How does a binder grip a surface whose few greasy side chains lie among acids? Burying the greasy ones is favorable, but every carboxylate pulled out of water needs a new partner. That was the problem posed by a MYND-type domain-containing protein from Sordariales, at a site formed by acidic helices and a cysteine-bearing loop.

The target sequence, possibly one domain of the protein: MPPPDFTSPTVFQTFNTIPSTTTPTPPSETYYLLAEIKENLSLTRPTLICSDLSSTSFALTWSDLHASPHASDVDFKGLGLKKGNCILLPNAKRTDSSDEVKQGKVVIPGAKDEWEAQSGLRVIPGKLAKVVEVGQDWEFVIEEGEGKCGNCGKEGGEEDLAKCTGCRGVGYCSKECQVEAWTEGGHKSACKIIKSFKEIWP

The starting binder, a 118-residue nanobody: QVQLVESGGGLVQPGGSLRLSCVASGFLFSFSEMNWFRQAPGKEREFVAGVSRSGKSTYYADSVKGRFTVSRDDAKNTVYLQMNSLKPEDTGVYYCKREGKRPELELWGQGTQVTVSS

Backbone model:
């Protein structure tokens, strides 16, 4: 299934355009907050600083129903929540500003060990610019892989072209073409993103 | 946004040189075969030079072989056209093109003017 339209500001929103947590009626269609992790400021509370599609910085935090979670409750390493990767959060909401919190934040709802399942949080390995490039050009990526070697452009049947085991999106006419594309043609930088998109939008 | 932007054109005397650049944005540049085309006034757009996605294969129209060199720098998302020994017949608008499997996947720049005149 193709990813959603990365050029749509109603589908891929920003910190300033997503609704408030106090909004009584949720939107009828799924939207996403896509942002790059810039810093991990988790001293006692789990807190990431992220930058969205408009380059707006915001805080991403975790809640528990009855208590503020400790930073050790979040498996940052195991989830891939590190600087240089992106988060994708469906139907994200922001808190309103208040005297205690001058700028709102995005709070991942749930309970320890259930945050991903309850929020739908995904991590996409790669910087925001590259993630957007893959998403905006998805038809080109999949069409150029069908029946053509991803490195040299030579045509063959789909069964004649070896696919990348990581992303399964691009075919190669030989092992040498696959290795060359992986090391010289830039496939390595995009492969993990392509795989993530196929897992998120099967 | 997915786009190509050419630059480096200008007015040059016969025998001179120019280096054109085409900066790509918004797509997987390293996955793309890139070509240069040109169009003289009143004529159809014609192929000039091309470079494979790996950069290892280059192609040239007979009229420019030995004078023009196409190359790419994937770190800068840029394809270049080095034009030497320029002739008045090289005059035209030079376009950068991303090749695609189908016409709707092809991408064109807006072009840069090259004028070779005494």
């Amino acid at each position: 299934m193709p990813p959603p339209d990365f050029t749509s500001p109603t589908v891929f929103q920003t910190f300033n355009t997503i609704p408030s947590t106090t909004t009584p009626t949720p939107p009828s269609e799924t939207y996403y907050l896509l942002a790059e992790i810039k810093e991990n400021l988790s001293l006692t509370r789990p807190t990431l600083i992220c930058s969205d599609l408009s380059s707006t910085s915001f805080a991403l935090t975790w809640s528990d129903l009855h208590a503020s979670p400790h930073a050790s409750d979040v498996d940052f390493k195991g989830l891939g929540l590190k600087k240089g990767n992106c988060i994708l959060l469906p139907n994200a909401k922001r808190t309103d500003s208040s005297d205690e919190v001058k700028q709102g934040k995005v709070v991942i709802p749930g309970a320890k060990d259930e945050w991903e399942a309850q929020s739908g949080l995904r991590v996409i390995p790669g910087k925001l610019a590259k993630v957007v490039e893959v998403g905006q050009d998805w038809e080109f990526v999949i069409e150029e892989g069908e029946g053509k070697c991803g490195n040299c452009g030579k045509e063959g049947g789909e069964e004649d072209l070896a696919k990348c085991t990581g992303c399964r999106g691009v075919g190669y006419c030989s092992k040498e073409c696959q290795v060359e594309a992986w090391t010289e043609g830039g496939h390595k930088s995009a492969c993990k993103i392509i795989k993530s998109f196929k897992e998120i939008w099967p | 946004q997915v786009q190509l932007v050419e630059s480096g054109g200008g007015l040059v005397q016969p025998g001179g040189s120019l280096r054109l650049s085409c900066v790509a944005s918004g797509f997987l540049f390293s996955f793309s075969e890139m070509n240069w085309f040109r169009q003289a006034p009143g004529k159809e757009r014609e192929f000039v030079a091309g470079v494979s996605r790996s950069g290892k294969s280059t192609y040239y129209a007979d009229s420019v072989k030995g004078r023009f060199t196409v190359s790419r720098d994937d770190a800068k998302n840029t394809v270049y056209l080095q034009m030497n020994s320029l002739k008045p017949e090289d005059t035209g608008v030079y376009y950068c093109k991303r090749e695609g499997k189908r016409p709707e996947l092809e991408l064109w720049g807006q072009g840069t003017q090259v004028t070779v005149s005494s």

Residues are numbered sequentially along each chain, without an antibody scheme. Every structure and every change in binding was predicted by computer, and none was measured at the bench.

## Trial 1: S32M/G100A

The first changes were S32M in CDR1 and G100A in CDR3. Both original residues only grazed the target's Phe140, and Gly100 also brushed its Glu144. The predicted effect was positive, and this became the working design. Met32 lay against target Asp137 and Phe140, and Ala100 met the same ring, although binder Arg98 lost its salt bridge to Asp137. Better burial of Phe140 probably helped, but neither change was tested alone.

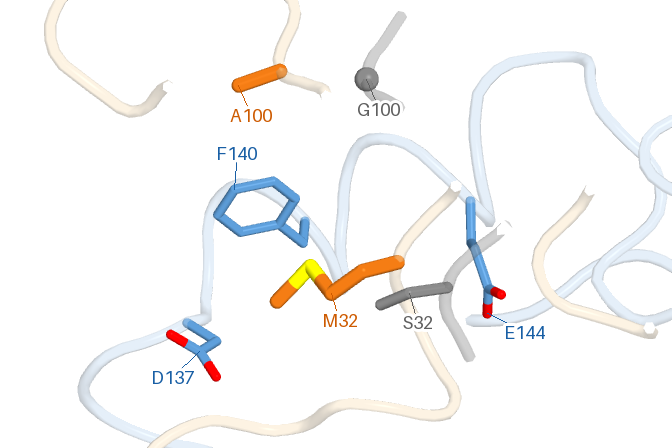
S32M/G100A beside target Asp137, Phe140 and Glu144, with old side chains gray, new ones orange and target residues blue. Here and below, any dashes link polar atoms that lie close in one sampled model; some don't hold up in repeat predictions, and the text doesn't count them.

## Trial 2: E33D

E33D shortened a CDR1 acid that had no lasting contact with the target. Its predicted effect was positive, so it was carried forward. Asp33 found no steady partner either. Elsewhere, binder Phe31 gained contact with target His187 while some polar links disappeared, which leaves the gain without a clear explanation.

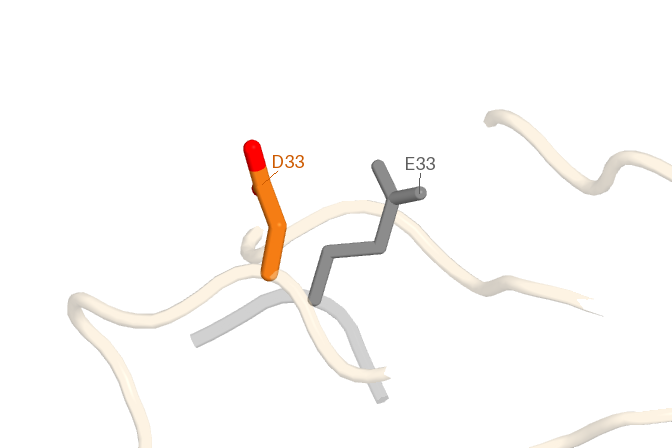
E33D, with no target residue near enough to draw.

## Trial 3: F31Y

F31Y added a hydroxyl to the CDR1 ring nestled among target Val141, His187, Ala190 and Ile194. The predicted effect was negative, and Phe31 stayed. Tyr31 kept Val141 and hydrogen-bonded to His187, but left Ala190 and Ile194 as the binder shifted. This largely nonpolar patch seemed to accommodate a hydroxyl poorly.

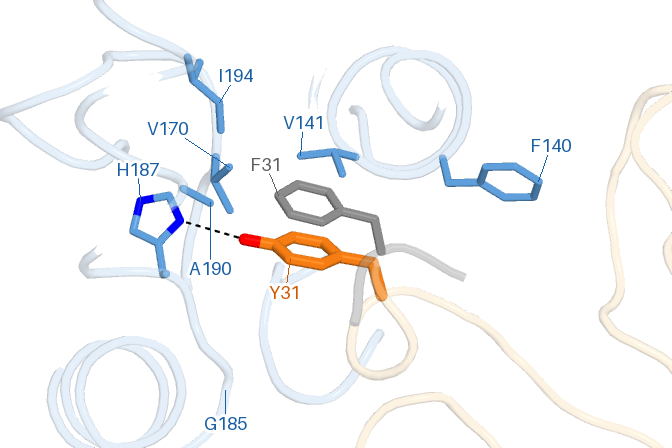
F31Y among target residues including Val141, His187, Ala190 and Ile194.

## Trial 4: F31Y/S57N

F31Y/S57N paired that change with one in CDR2, where Ser57 skimmed target Lys148. The pair had a negative predicted effect and was dropped. The binder shifted again, Tyr31 repeated its contacts, and Asn57 scarcely reached target Cys152. Lost nonpolar contact at position 31 may again have contributed.

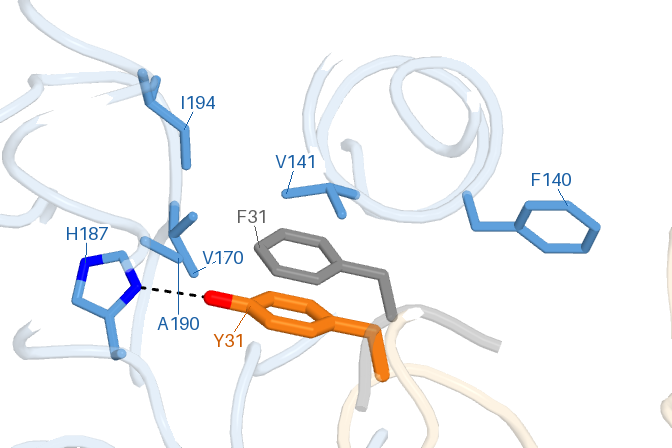
F31Y near target Phe140, Val141, Val170, His187, Ala190 and Ile194.

## Trial 5: F31Y/A100S

In F31Y/A100S, the tyrosine came with a replacement for Ala100, which rested on target Phe140. Here too the predicted effect was negative, leaving the working design unchanged. In a shifted pose, Ser100 kept Phe140 and hydrogen-bonded to target Glu144. That apparently did not make up for Tyr31 leaving the target's Ala190 and Ile194.

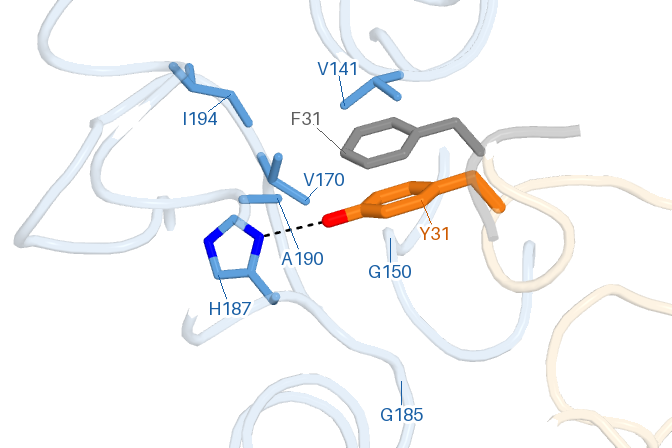
F31Y with surrounding target residues, including Val141, Val170 and His187.

## Trial 6: S30A/R102K

S30A/R102K altered CDR1's Ser30, in slight contact with target Gly185 and Gly186, and CDR3's Arg102, salt-bridged to target Glu139. A negative predicted effect ruled the pair out. Ala30 settled against Gly186, and Lys102 preserved the bridge. Arginine's broader charged group might suit Glu139 better, but the contacts showed no obvious defect.

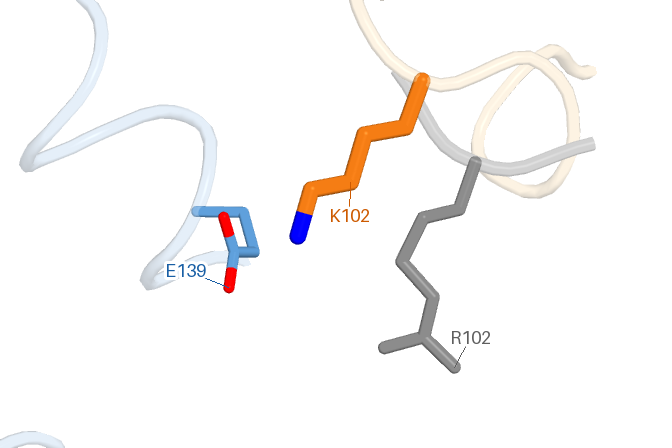
R102K beside target Glu139.

## Trial 7: F27Q/A100L

F27Q/A100L replaced Phe27, a CDR1 ring at the fringe of target Glu133, Gln136 and Asp137, and enlarged Ala100, which sat on target Phe140. The predicted effect was strongly negative, and neither change was kept. The binder could not be placed reliably, so its contacts were unknown. Leucine may have crowded Phe140, or CDR1 may have needed its ring for support.

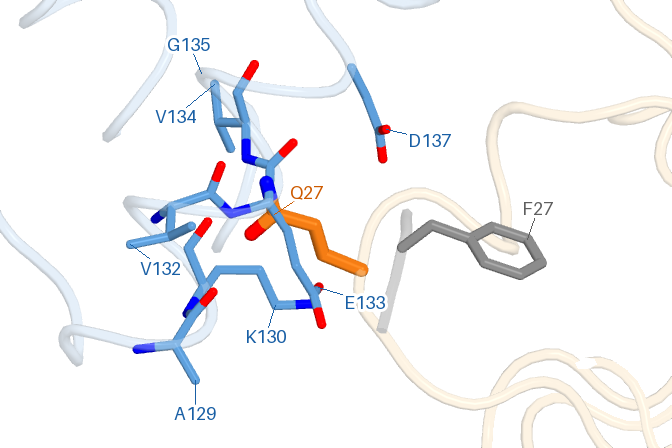
F27Q laid onto the earlier design's pose, near target residues including Lys130, Glu133 and Asp137.

## Trial 8: S54L/Y59E

S54L/Y59E changed CDR2, where Ser54 lay against target Gly150 and Asn151, and Tyr59 brushed target Lys148. The predicted effect came out negative, so both originals stayed. Leu54 touched target Asn151 and Gly185, while Glu59 found no stable partner. Binder Phe31 lost target His187 and Ile194, suggesting a cost paid in the neighboring loop.

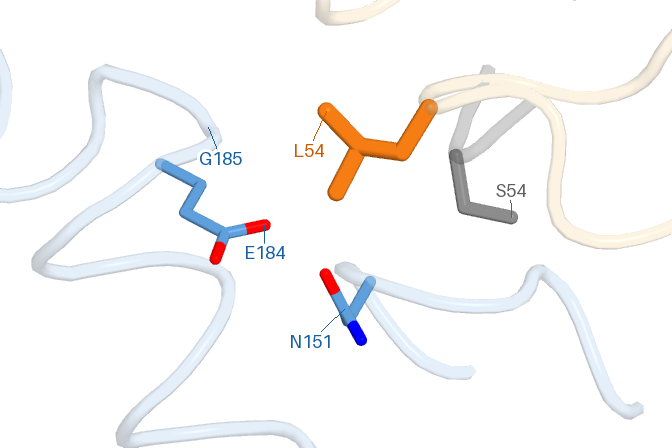
S54L near target Asn151, Glu184 and Gly185, with the old binder laid onto the new pose.

## Trial 9: K56R/Y59W/R102Q

Next came K56R/Y59W/R102Q. CDR2's Lys56 leaned on the target's Asn151 and Cys152, Tyr59 grazed its Lys148, and Arg102 paired with its Glu139. Together the changes had a negative predicted effect and were set aside. Arg56 formed a salt bridge to target Glu180, Trp59 remained peripheral, and Gln102 hardly reached Glu139. Losing the charge pair at position 102 was one plausible cause.

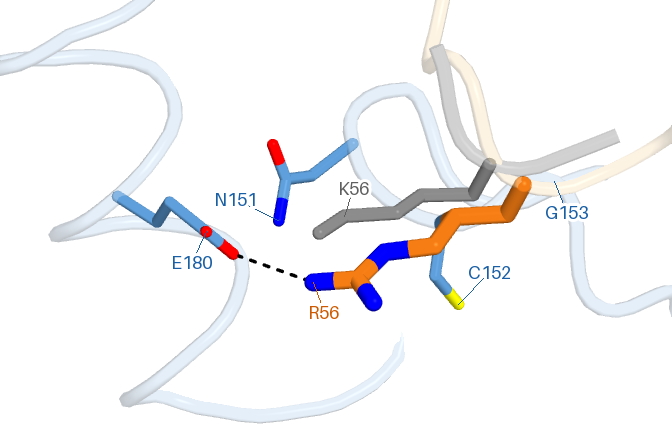
K56R beside target Asn151, Cys152, Gly153 and Glu180.

## Trial 10: K56R/K101R

K56R/K101R put arginine in place of Lys56, beside target Asn151 and Cys152, and CDR3's Lys101, against target Glu143. The predicted effect was large and negative, and the lysines remained. Arg56 bridged to target Glu180. Arg101 bridged to target Glu155 and made hydrogen bonds, but approached the target's positive Lys148. Losses in CDR1 may have mattered more: Gly26 gave up its backbone hydrogen bond to target Gln136, and Phe31 left target His187 and Ile194.

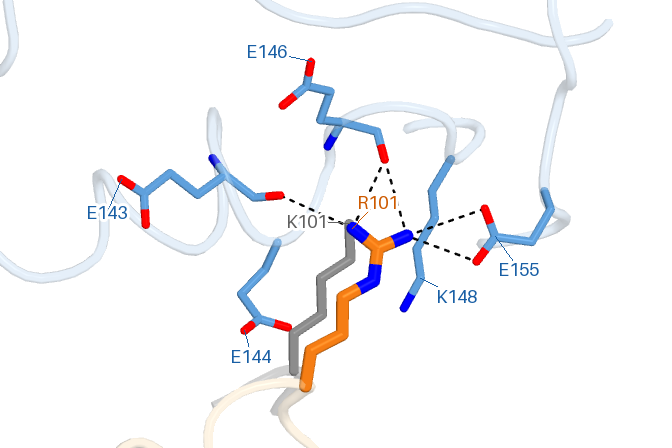
K101R near target Glu143, Glu144, Glu146, Lys148 and Glu155, with the old binder laid onto the new pose.

## Trial 11: A100S

A100S, now alone, added a hydroxyl to the side chain resting on target Phe140. It was discarded after a strongly negative predicted effect. Ser100 still touched the ring but made no hydrogen bond to the target, and the binder lost its contacts from Gly26 to target Gln136 and from Phe31 to target Ile194. An unpaired hydroxyl may have been costly to bury.

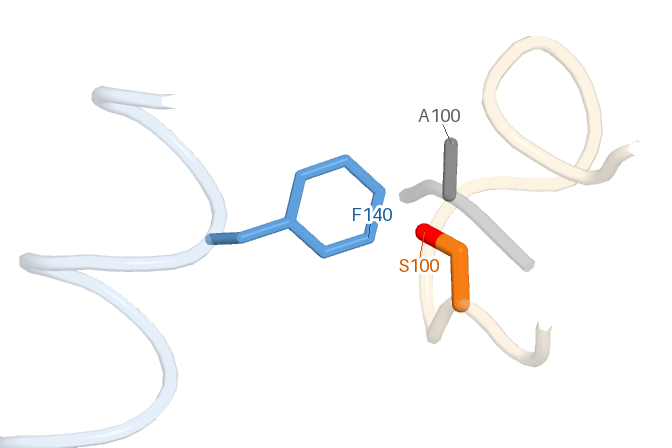
A100S against target Phe140.

## Trial 12: S57N

S57N was also tried by itself, replacing the serine that skimmed target Lys148. The predicted effect was sharply negative, and the working design stood. Asn57 hydrogen-bonded to the backbone of target Cys152, but binder Phe31 lost target His187 and Ile194, and binder Arg53 lost its salt bridge to target Glu143. The local gain seemingly came at the expense of the wider fit.

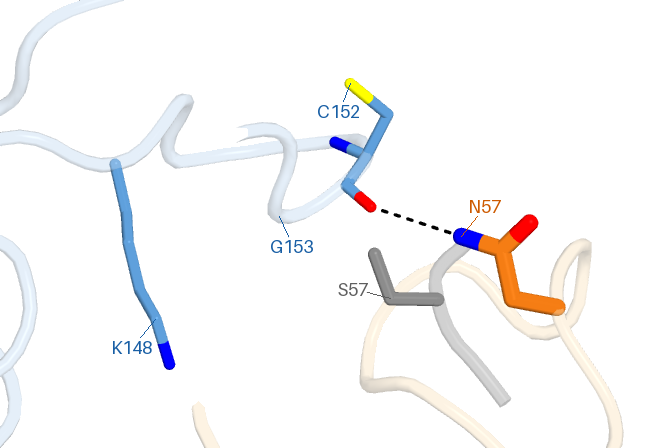
S57N near target Lys148, Cys152 and Gly153.

## Trial 13: R98G

R98G removed a CDR3 side chain that lay against target Phe140. A strongly negative predicted effect followed, so Arg98 was retained. No trustworthy arrangement of the complex emerged. Glycine could have both uncovered Phe140 and made the loop too flexible.

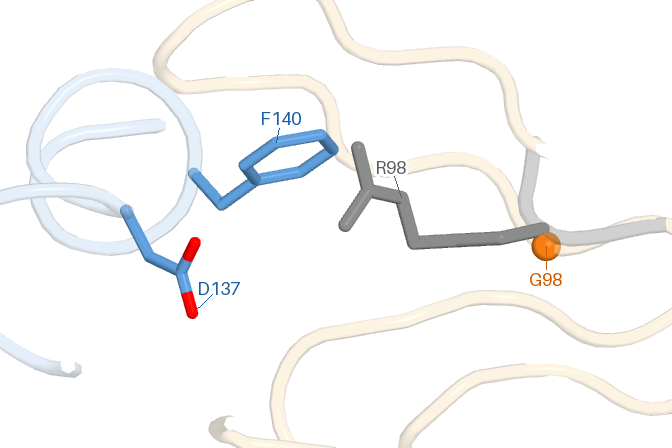
R98G laid onto the earlier design's pose, beside target Asp137 and Phe140.

## Trial 14: S54N/S57N/A100S

S54N/S57N/A100S changed Ser54, against target Gly150 and Asn151, Ser57, at the edge of target Lys148, and Ala100, on target Phe140. The predicted effect was positive, and all three entered the working design.

The binder shifted. Asn54 lay against the target's Asn151 and Cys152, with a backbone-to-backbone hydrogen bond to Asn151, while Asn57 only brushed Cys152. Ser100 kept Phe140 and hydrogen-bonded to target Glu146, and binder Asp33 paired with target Lys148. S57N and A100S had each fared badly alone, so the changes probably depended on one another in the new pose. S54N was never isolated and could not take sole credit.

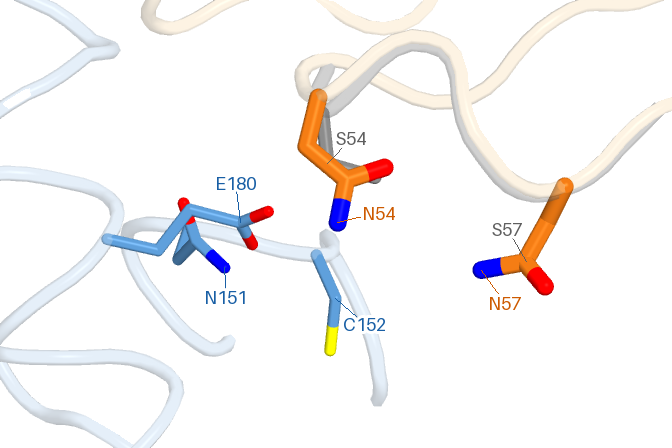
S54N/S57N near target Asn151, Cys152 and Glu180, with the old binder laid onto the new pose.

## Trial 15: F31Y/M32S/D33E

F31Y/M32S/D33E rewrote a stretch of CDR1. Phe31 touched the target's Val141, Val170 and Ala190, Met32 covered its Asp137 and Phe140, and Asp33 bridged to its Lys148. The predicted effect was negative by a wide margin, and the changes were dropped. Tyr31 kept Val170 and hydrogen-bonded to target His187, Ser32 scarcely met Phe140, and Glu33 lost the bridge. Binder Leu28 also left target Glu133 and Asp137, suggesting a broadly poorer fit for the loop.

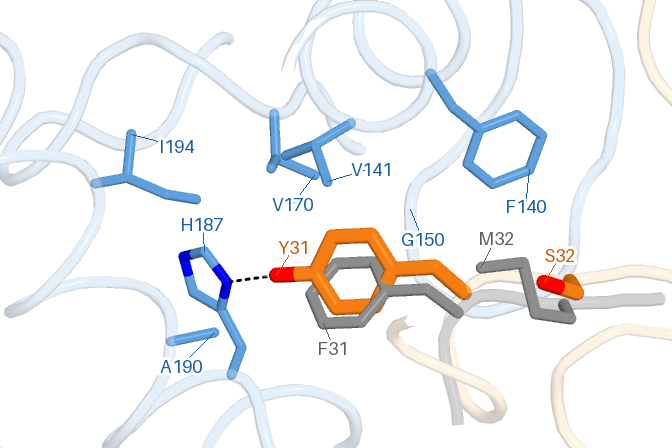
F31Y/M32S among target residues including Phe140, Val141, Val170 and His187.

## What the target asks of a binder

The best design came from trial 14 and carried S32M/E33D/S54N/S57N/G100S. Its predicted binding was far better than the starting nanobody's, with moderate confidence in the modelled interface.

Its sequence: QVQLVESGGGLVQPGGSLRLSCVASGFLFSFMDMNWFRQAPGKEREFVAGVSRNGKNTYYADSVKGRFTVSRDDAKNTVYLQMNSLKPEDTGVYYCKRESKRPELELWGQGTQVTVSS

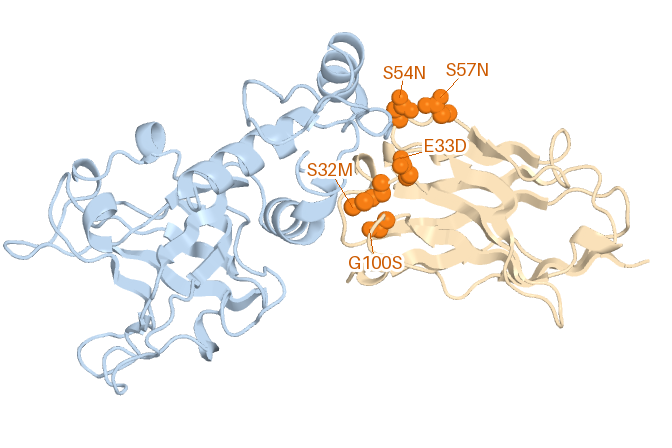
The final complex, with the target pale blue, the binder pale orange and side chains that differ from the start as orange spheres.

The predictions favored covering target Phe140 with the binder's Met32, Arg98, Leu105 and a small residue at position 100. In CDR1, they favored phenylalanine at 31 for the nonpolar patch and aspartate over glutamate at 33. Gly26 and Leu28, never varied, held the helix around target Gln136 and Asp137.

Around this core, the favored binder met acids with bases: its Lys56, Lys101 and Arg102 paired with target Glu180, Glu155 and Glu139, respectively. Its Arg53 and Asn54 supplied hydrogen bonds to the backbone of the cysteine-bearing loop.

The predictions argued against tyrosine at 31 and glycine at 98 and, less certainly because other changes came with them, against leucine at 100 or replacements for Lys56, Lys101 and Arg102. Asn57 and Ser100 were favored only together with Asn54. A new hydrogen bond or salt bridge was often not enough to improve predicted binding, so each is best judged by what happens across the rest of the interface.